A binder for this site on glutaredoxin, a small redox protein, had to solve a problem of mixed chemistry. Basic side chains lay in one part of the surface and acidic ones in another, with aromatic and aliphatic groups exposed among them. Covering such a site strips water from charged and nonpolar groups alike, and each needs a suitable partner in return.

Target sequence: MSIQQRIQEQISSDRIVLYMKGNKTFPMCGFSAQVVNLFKQLDLDYKDYNILEDFELREGIKAFSDWPTIPQLYVAGEFIGGCDIIMDMHQSGELEDKLSSMS

Starting nanobody sequence: EVQVVESGGGLVQPGGSLRLSCAASGFSSSVIVYGVGWYRQAPGNQHERVAIIYWNGLTRYPDSVKGRFTISRDNAKNTGYLQMNSLKSEDTAVYYCATDLVSYDDDRERYWGQGTQVTVSS

The predicted pose of the binder on its target:
């Protein structure tokens, strides 16, 4: 199974998926920590994947989204963005709208 | 050494236009320009982001400037631009460019320019 197929299965298996450095209990970089802290404030339920444990996933997710940074958020199979975009969408209220949508 | 240099500020009448430029240099061709952002700060206020353009071309603006300001970039020149139209007195501020770079470690680093003054006054 290709890394691209594995990523597709991951983002299809849970509605809200975060690829990050570390995990939701122990984020291991400031950008991942900012997203985790926001998601705690929102009381959000989500699946996390720690790319530091899996080099193939780390490189594969950047190719999959054509986005060069970690963290990366997926909602209902759609790539949303990294830390900066997530924070921007939260400030505008767009994030909460996106997270509450059913697909 | 990474350098970010703004230009294009000045004095303009209300309703006028200015175009700011943000030139980034001092990094190897293997470094990705993740994004270019414009920020402003008036005396006594916190800084405010007024535009950003990301790696994939996505742009975002706050409501205070939406429809009046347009950000763009020229990747061949590593230069970002802010077109400011219909300027108002409340747009008076020092404008700073931030250029975000990504190397192989998939984290971004932000580099700031020195600022350029924009004054909207009759």
């Amino acid at each position: 199974m290709s890394i691209q197929q594995r990523i597709q299965e991951q983002i299809s298996s849970d509605r809200i998926v975060l690829y990050m450095k570390g995990n939701k209990t122990f984020p291991m970089c400031g950008f991942s920590a900012q997203v985790v802290n926001l998601f705690k404030q929102l009381d959000l339920d989500y699946k996390d994947y720690n790319i530091l444990e899996d080099f193939e996933l780390r490189e594969g997710i950047k190719a999959f989204s054509d986005w060069p940074t970690i963290p990366q958020l997926y909602v209902a199979g759609e790539f949303i963005g990294g830390c900066d975009i997530i924070m921007d969408m939260h400030q505008s209220g767009e994030l909460e709208d996106k997270l509450s949508s059913m697909s | 050494e990474v350098q970010v240099v703004e230009s294009g500020g000045g004095l303009v009448q209300p309703g006028g236009s200015l175009r700011l430029s943000c030139a980034a240099s001092g990094f190897s061709s293997s470094v990705i320009v993740y994004g270019v952002g414009w920020y402003r700060q008036a005396p006594g206020n916190q800084h405010e982001r007024v535009a950003i353009i990301y790696w994939n071309g996505l742009t975002r603006y706050p409501d205070s400037v939406k429809g009046r300001f347009t950000i763009s970039r020229d990747n061949a020149k590593n230069t970002g631009y802010l077109q400011m139209n219909s300027l108002k007195s409340e747009d008076t501020a020092v404008y700073y460019c931030a250029t975000d770079l990504v190397s192989y470690d998939d984290d971004r680093e932000r580099y700031w320019g020195q600022g350029t003054q924009v004054t909207v006054s009759s």

All structures and effects described here came from computation, not experiment. Residues were numbered sequentially along each chain, without an antibody numbering scheme.

In the starting model, the nanobody's CDR1 lay against the target loop from W67 to T69. CDR2 spanned that loop and the helix bearing target D84, I85 and D88, while CDR3 reached target K21, F31, R58 and K62. Each variant carried one mutation in the binder and was compared with its parent, the best design up to that point.

## Variant 1: position 108

R to D at position 108 was predicted to reduce affinity. In CDR3, R108 had rested against target F31 and formed a salt bridge with target D84. The variant could not be placed reliably on the target, plausibly because a short acid had replaced the partner of another acid.

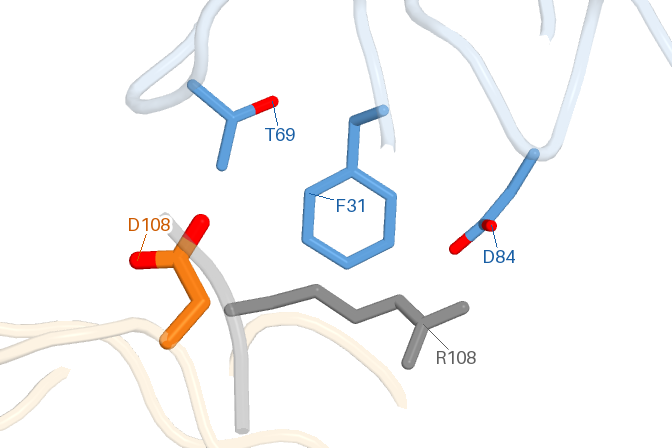
R to D at position 108, laid onto the parent's pose, with the old side chain in gray, the new in orange and target F31, T69 and D84 in blue. Only one of the repeated predictions is pictured each time, with dashes for its possible hydrogen bonds; the text counts only contacts that most of the models share.

## Variant 2: position 105

D to T at position 105 was expected to weaken binding. Binder D105 had hydrogen-bonded to target K21 through its backbone, which threonine could in principle also do. The new complex was uncertain, and the contacts did not explain the loss.

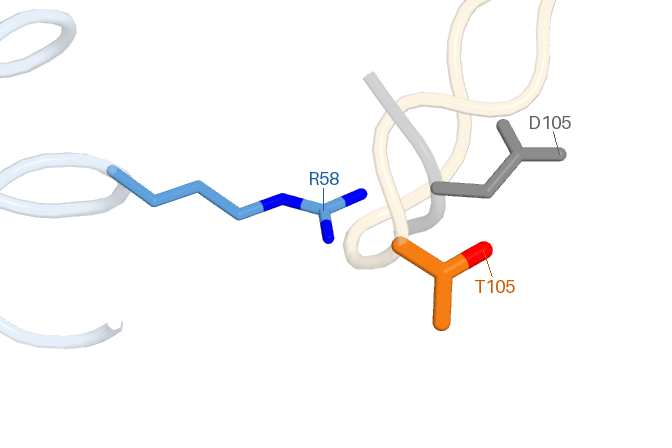
D to T at position 105, with target R58.

## Variant 3: position 106

With D to Q at position 106, modelled binding fell below the parent's. Binder D106 had formed salt bridges with target K21, R58 and K62, despite the nearby acid E59, and a backbone hydrogen bond with target I70. No dependable arrangement emerged for glutamine, suggesting that polarity without charge was insufficient in this basic cluster.

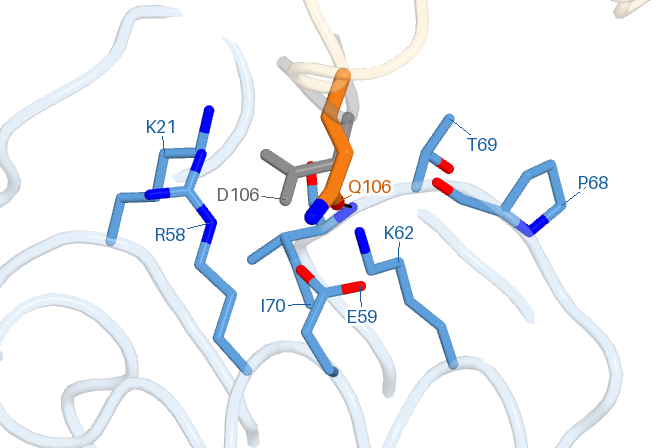
D to Q at position 106, among target K21, R58, E59, K62 and I70.

## Variant 4: position 106

D to Y at position 106 was computed to be an affinity-reducing change. The binder's placement was again unresolved. A neutral ring could not reproduce the aspartate's salt bridges, and it may also have crowded target K62 and I70.

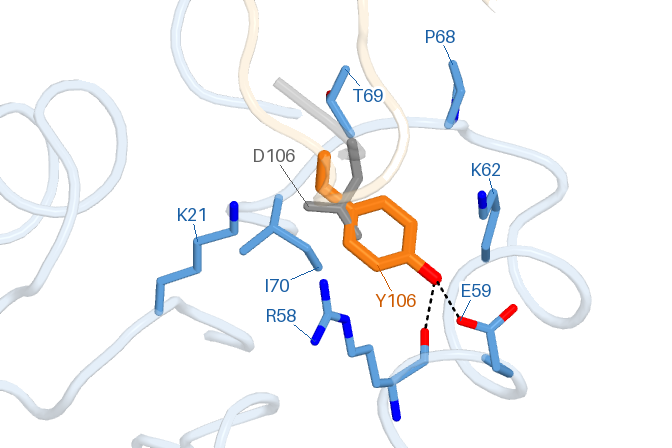
D to Y at position 106, among target K21, R58, K62 and I70.

## Variant 5: position 105

The prediction for D to W at position 105 was weaker binding. No trustworthy model showed whether the backbone bond to target K21 survived. Since both a small and a large replacement had fared worse, aspartate may have contributed through its charge or its influence on the shape of CDR3.

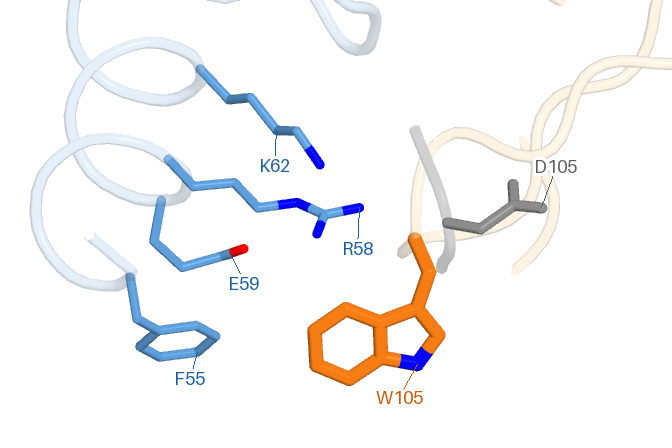
D to W at position 105, with target F55, R58, E59 and K62.

## Variant 6: position 106

D to M at position 106 underperformed the parent in predicted binding. Methionine offered a flexible nonpolar chain where aspartate had touched target K62 and I70, yet gave no well-defined complex. The simplest inference was that all three replacements suffered from the missing negative charge.

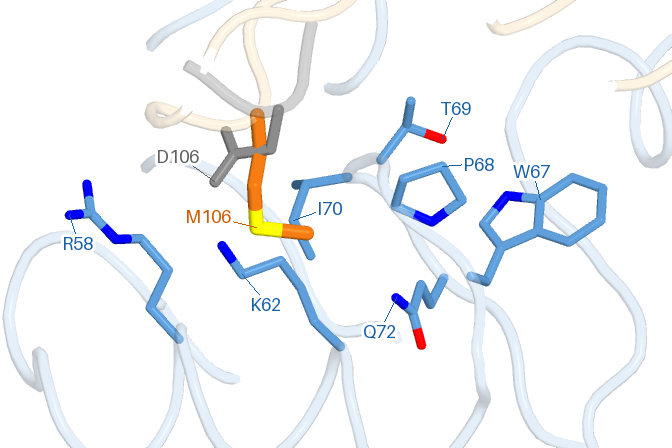
D to M at position 106, with target R58, K62, W67 and I70.

## Variant 7: position 107

D to E at position 107 was predicted to enhance affinity, and this variant became the parent. Binder E107 kept the aspartate's salt bridge with target K21 and its contact with target F31, and also reached target C29. The extra methylene probably improved packing without sacrificing the charge pair.

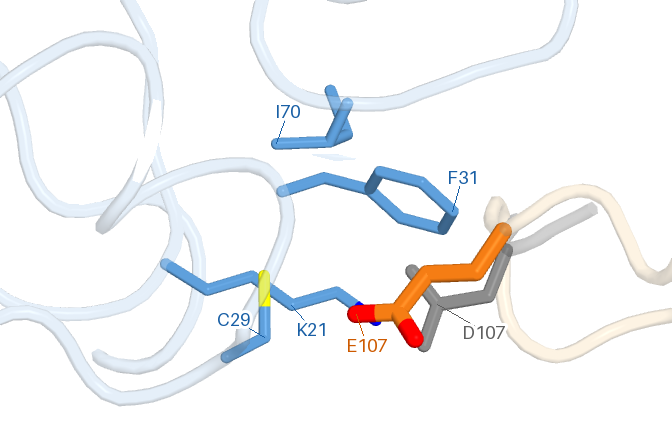
D to E at position 107, with target K21, C29, F31 and I70.

## Variant 8: position 34

Y to L at position 34 was expected to weaken binding. In CDR1, leucine retained the tyrosine's packing against target W67, P68 and T69 but lacked its hydrogen bond to target D84. Backbone bonds from binder D105 to target K21 and from binder D106 to target I70 also disappeared, so part of the cost may have arisen in CDR3.

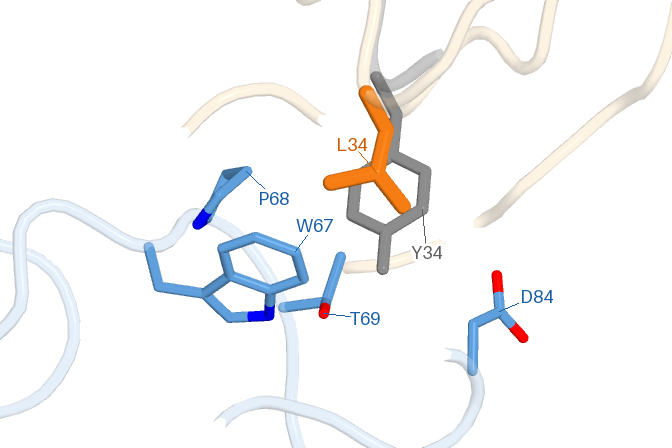
Y to L at position 34, with target W67, P68, T69 and D84.

## Variant 9: position 107

With E to F at position 107, computed binding fell far short of the parent's. Glutamate had combined packing against target C29 and F31 with a salt bridge to target K21. Phenylalanine could offer only the packing, a likely reason that no convincing binding geometry was found.

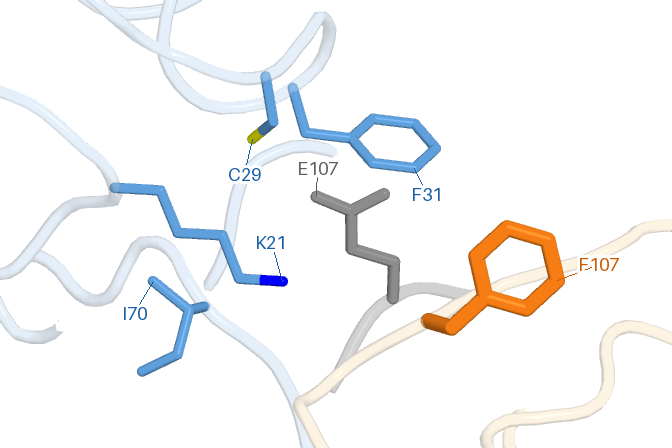
E to F at position 107, laid onto the parent's pose, with target K21, C29, F31 and I70.

## Variant 10: position 108

R to D at position 108, now beside binder E107, brought a large predicted loss of affinity. Once more the complex was poorly defined. Lengthening the neighbouring acid apparently did not compensate for removing the arginine that met target F31 and D84.

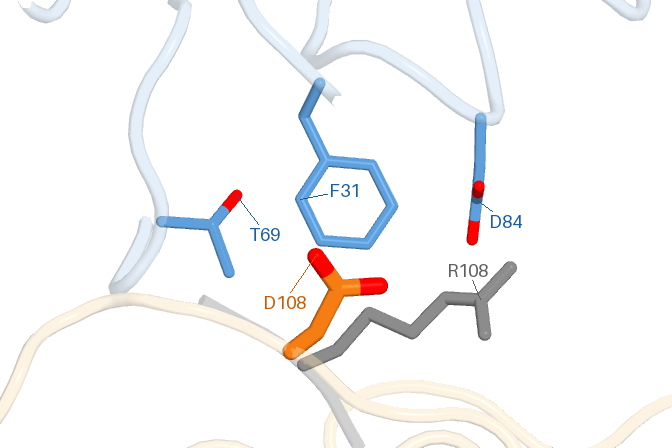
R to D at position 108, with target F31, T69 and D84.

## Variant 11: position 55

W to S at position 55 weakened modelled binding. The CDR2 tryptophan had lain against target W67 and P68 and hydrogen-bonded to the backbone of target D66. Serine only grazed D66 and P68, and hydrogen bonds from binder Y54 and D106 were lost as well. The broad indole may therefore have helped to seat the wider interface.

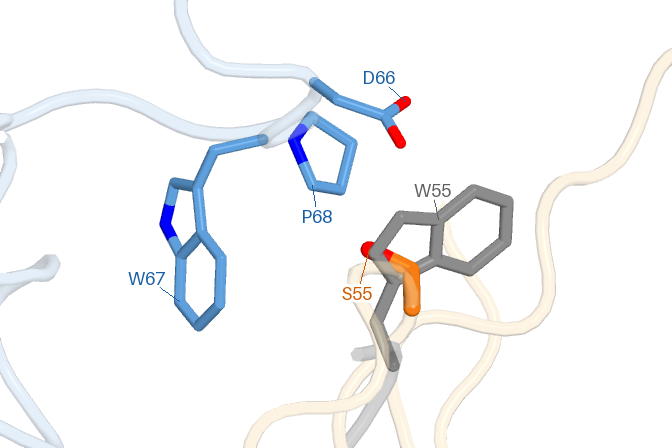
W to S at position 55, with target D66, W67 and P68.

## Variant 12: position 54

Y to F at position 54 trailed the parent in predicted binding. The CDR2 ring still met target D84 and I85 and added target W67, but its hydrogen bond to target D88 was gone, as was the packing of binder R60 there. A new backbone bond from binder D105 to target R58 did not make up the difference, implying that the hydroxyl mattered.

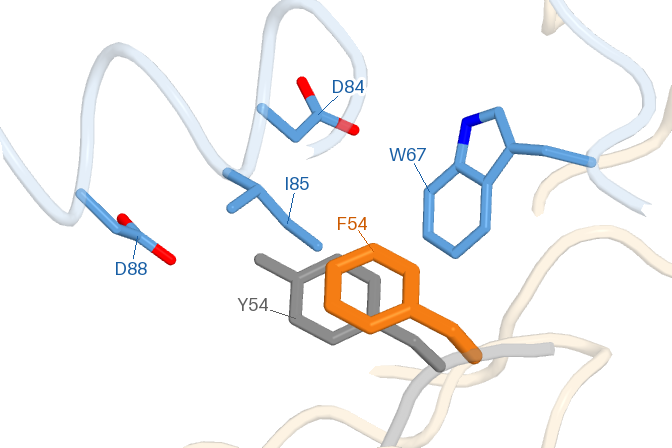
Y to F at position 54, with target W67, D84, I85 and D88.

## Variant 13: position 60

R to Y at position 60 was computed to be an affinity-enhancing change and was carried forward with E107. In CDR2, arginine had contacted target D88 and formed a salt bridge with target E94, whereas tyrosine kept only the D88 contact. The contacts alone did not explain the gain. Exposed salt bridges often contribute little, and a stiffer ring may have been less costly to immobilize.

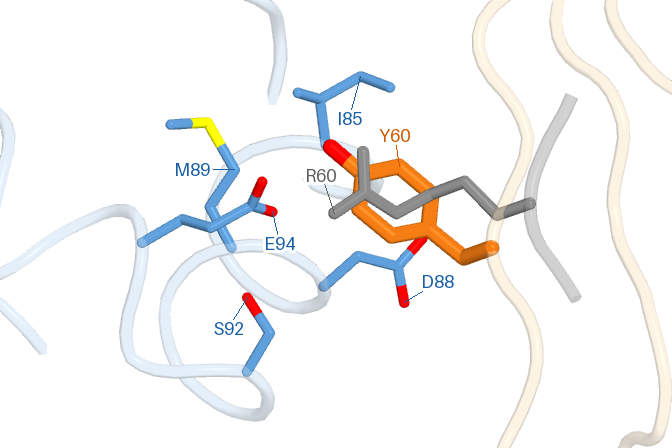
R to Y at position 60, with target I85, D88, M89, S92 and E94.

## Variant 14: position 58

L to I at position 58 was expected to leave binding about the same, and the parent was retained. The CDR2 leucine had packed against target I85, which isoleucine scarcely reached. Close packing here seemed to contribute little.

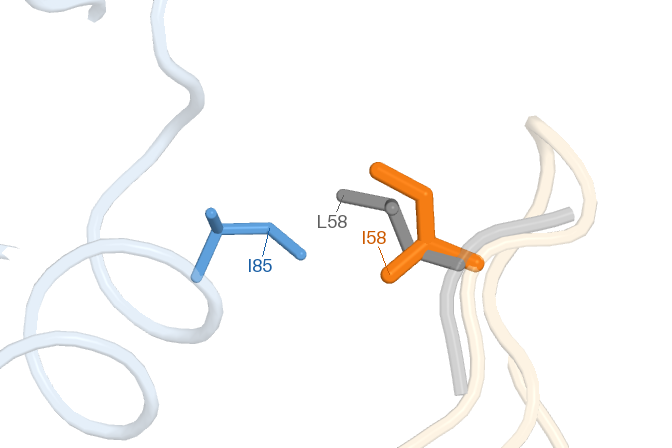
L to I at position 58, with target I85.

## Variant 15: position 108

R to E at position 108 greatly underperformed the parent in modelled binding. Glutamate preserved contact with target F31 but turned the salt bridge with target D84 into a meeting of like charges, and binder D100 also came near that acid. As with aspartate here, charge reversal was the likely cause.

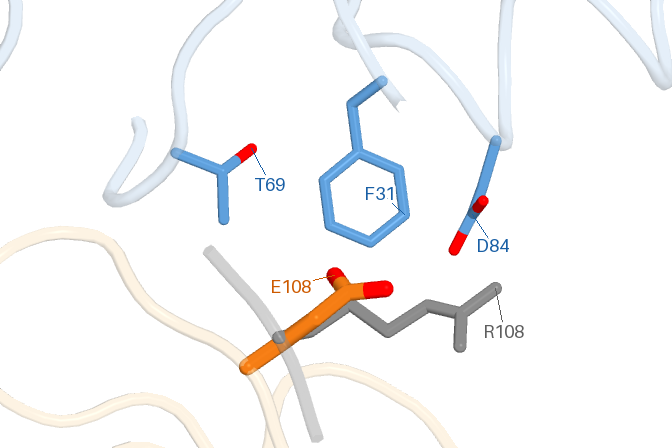
R to E at position 108, with target F31, T69 and D84.

## Variant 16: position 34

Y to N at position 34 was predicted to lower affinity. Tyrosine had covered target W67 and T69 and hydrogen-bonded to target D84, while asparagine merely brushed them. Binder Y104 gained a backbone bond to target K62, but binder D106 lost its hold on target I70. The small amide probably offered too little surface to the target loop.

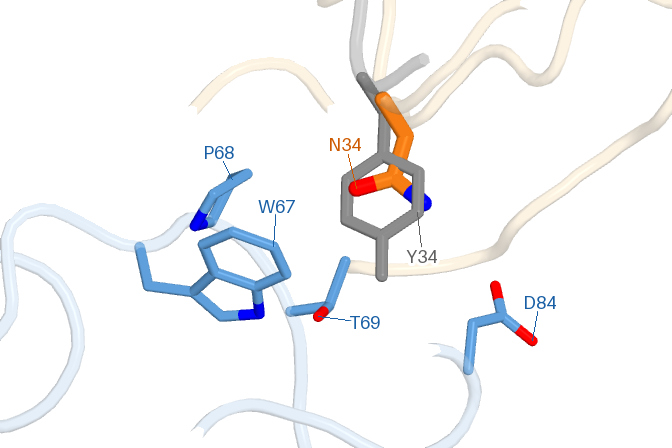
Y to N at position 34, with target W67, P68, T69 and D84.

## Variant 17: position 34

Y to L at position 34, this time in the parent carrying Y60, was expected to strengthen binding greatly and was kept. Leucine lay against target W67 and P68, giving up the tyrosine's contact with target T69 and its hydrogen bond to target D84. Binder D100 also approached D84.

A compact nonpolar side chain may have suited the tryptophan and proline rings, but leucine had touched both in variant 8 and fared worse. The two parents differed only at position 60, suggesting that the effect depended on that residue in a way the contacts did not reveal.

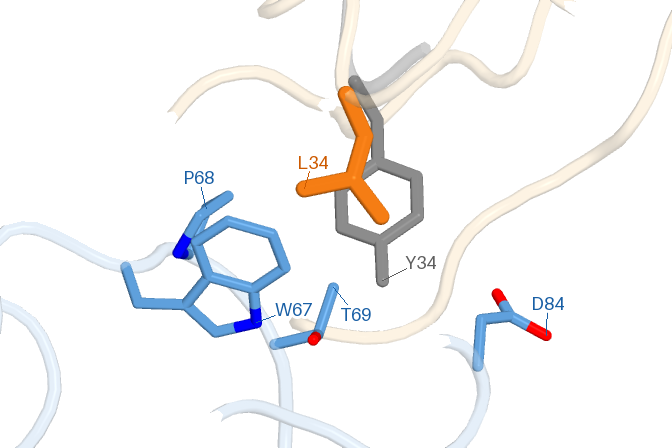
Y to L at position 34, beside target W67, P68, T69 and D84.

## Variant 18: position 107

With E to I at position 107, predicted binding dropped far below the parent's. Isoleucine made no persistent contact where glutamate had engaged target K21, C29 and F31, and binder D106 lost its backbone bond to target I70. Together with the phenylalanine result, this argued that nonpolar bulk could not replace the carboxylate.

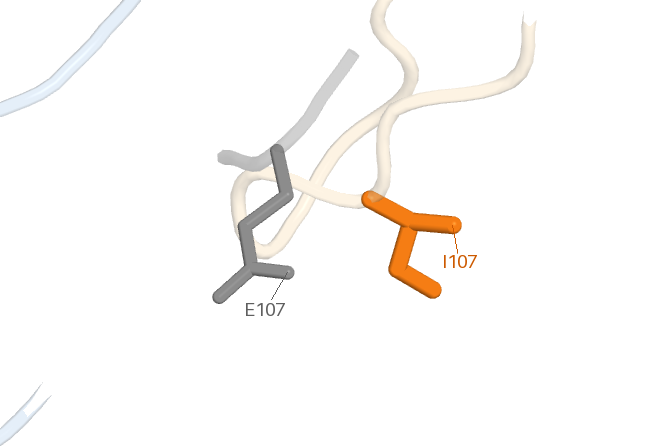
E to I at position 107, with the parent laid onto the new pose and no target residue near enough to be drawn.

## Variant 19: position 102

V to M at position 102 was computed to reduce affinity sharply. Both side chains contacted target P68 and T69 from CDR3, but packing was lost elsewhere: binder L34 against target W67, binder D106 against target I70, and binder E107 against target K21. The longer chain may have pushed its neighbours out of place.

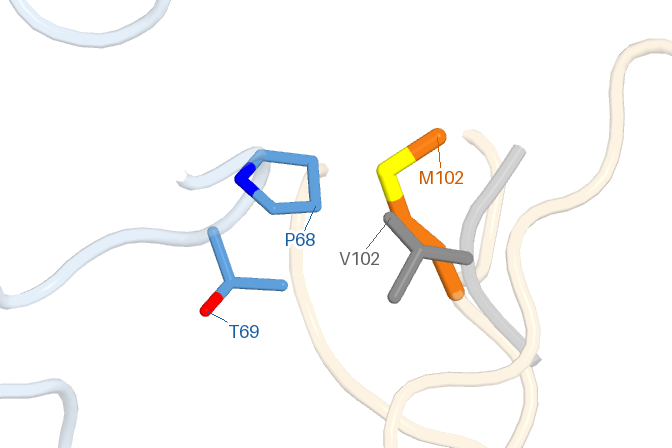
V to M at position 102, with target P68 and T69.

## The resulting design

The best design was variant 17, with predicted binding far better than that of the starting nanobody. It combined D to E at position 107, R to Y at position 60 and Y to L at position 34.

Final sequence: EVQVVESGGGLVQPGGSLRLSCAASGFSSSVIVLGVGWYRQAPGNQHERVAIIYWNGLTYYPDSVKGRFTISRDNAKNTGYLQMNSLKSEDTAVYYCATDLVSYDDERERYWGQGTQVTVSS

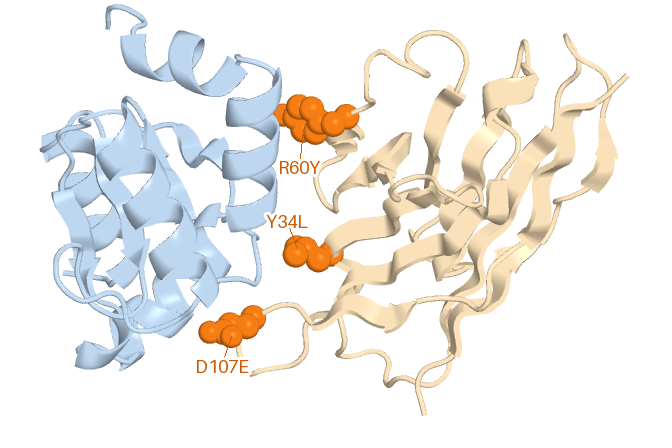
The whole final complex, with the target in pale blue, the binder in pale orange and the side chains that differ from the start as orange spheres.

## What the target asked of a binder

The predictions favored a particular order of charges along the binder's CDR3: aspartate at 106 among target K21, R58 and K62, glutamate at 107 reaching target K21, C29 and F31, and arginine at 108 opposite target D84. Neutral replacements at 105, 106 or 107 and acids at 108 were all disfavored, although binder D100 was tolerated near D84.

Against the target loop from W67 to T69, the models preferred nonpolar side chains of suitable size: tryptophan over serine at binder position 55, and valine over the longer methionine at 102. At 34 they disfavored asparagine and favored leucine, but only once Y60 was present.

Along the target's acidic helical surface, they favored tyrosines that could both pack and hydrogen-bond. In the final model, binder Y54 bonded to target D88 and binder Y60 to target E94, while framework R49, never varied, paired with D88. Binder position 58 accepted either leucine or isoleucine, but removing the hydroxyl at 54 was a change to avoid.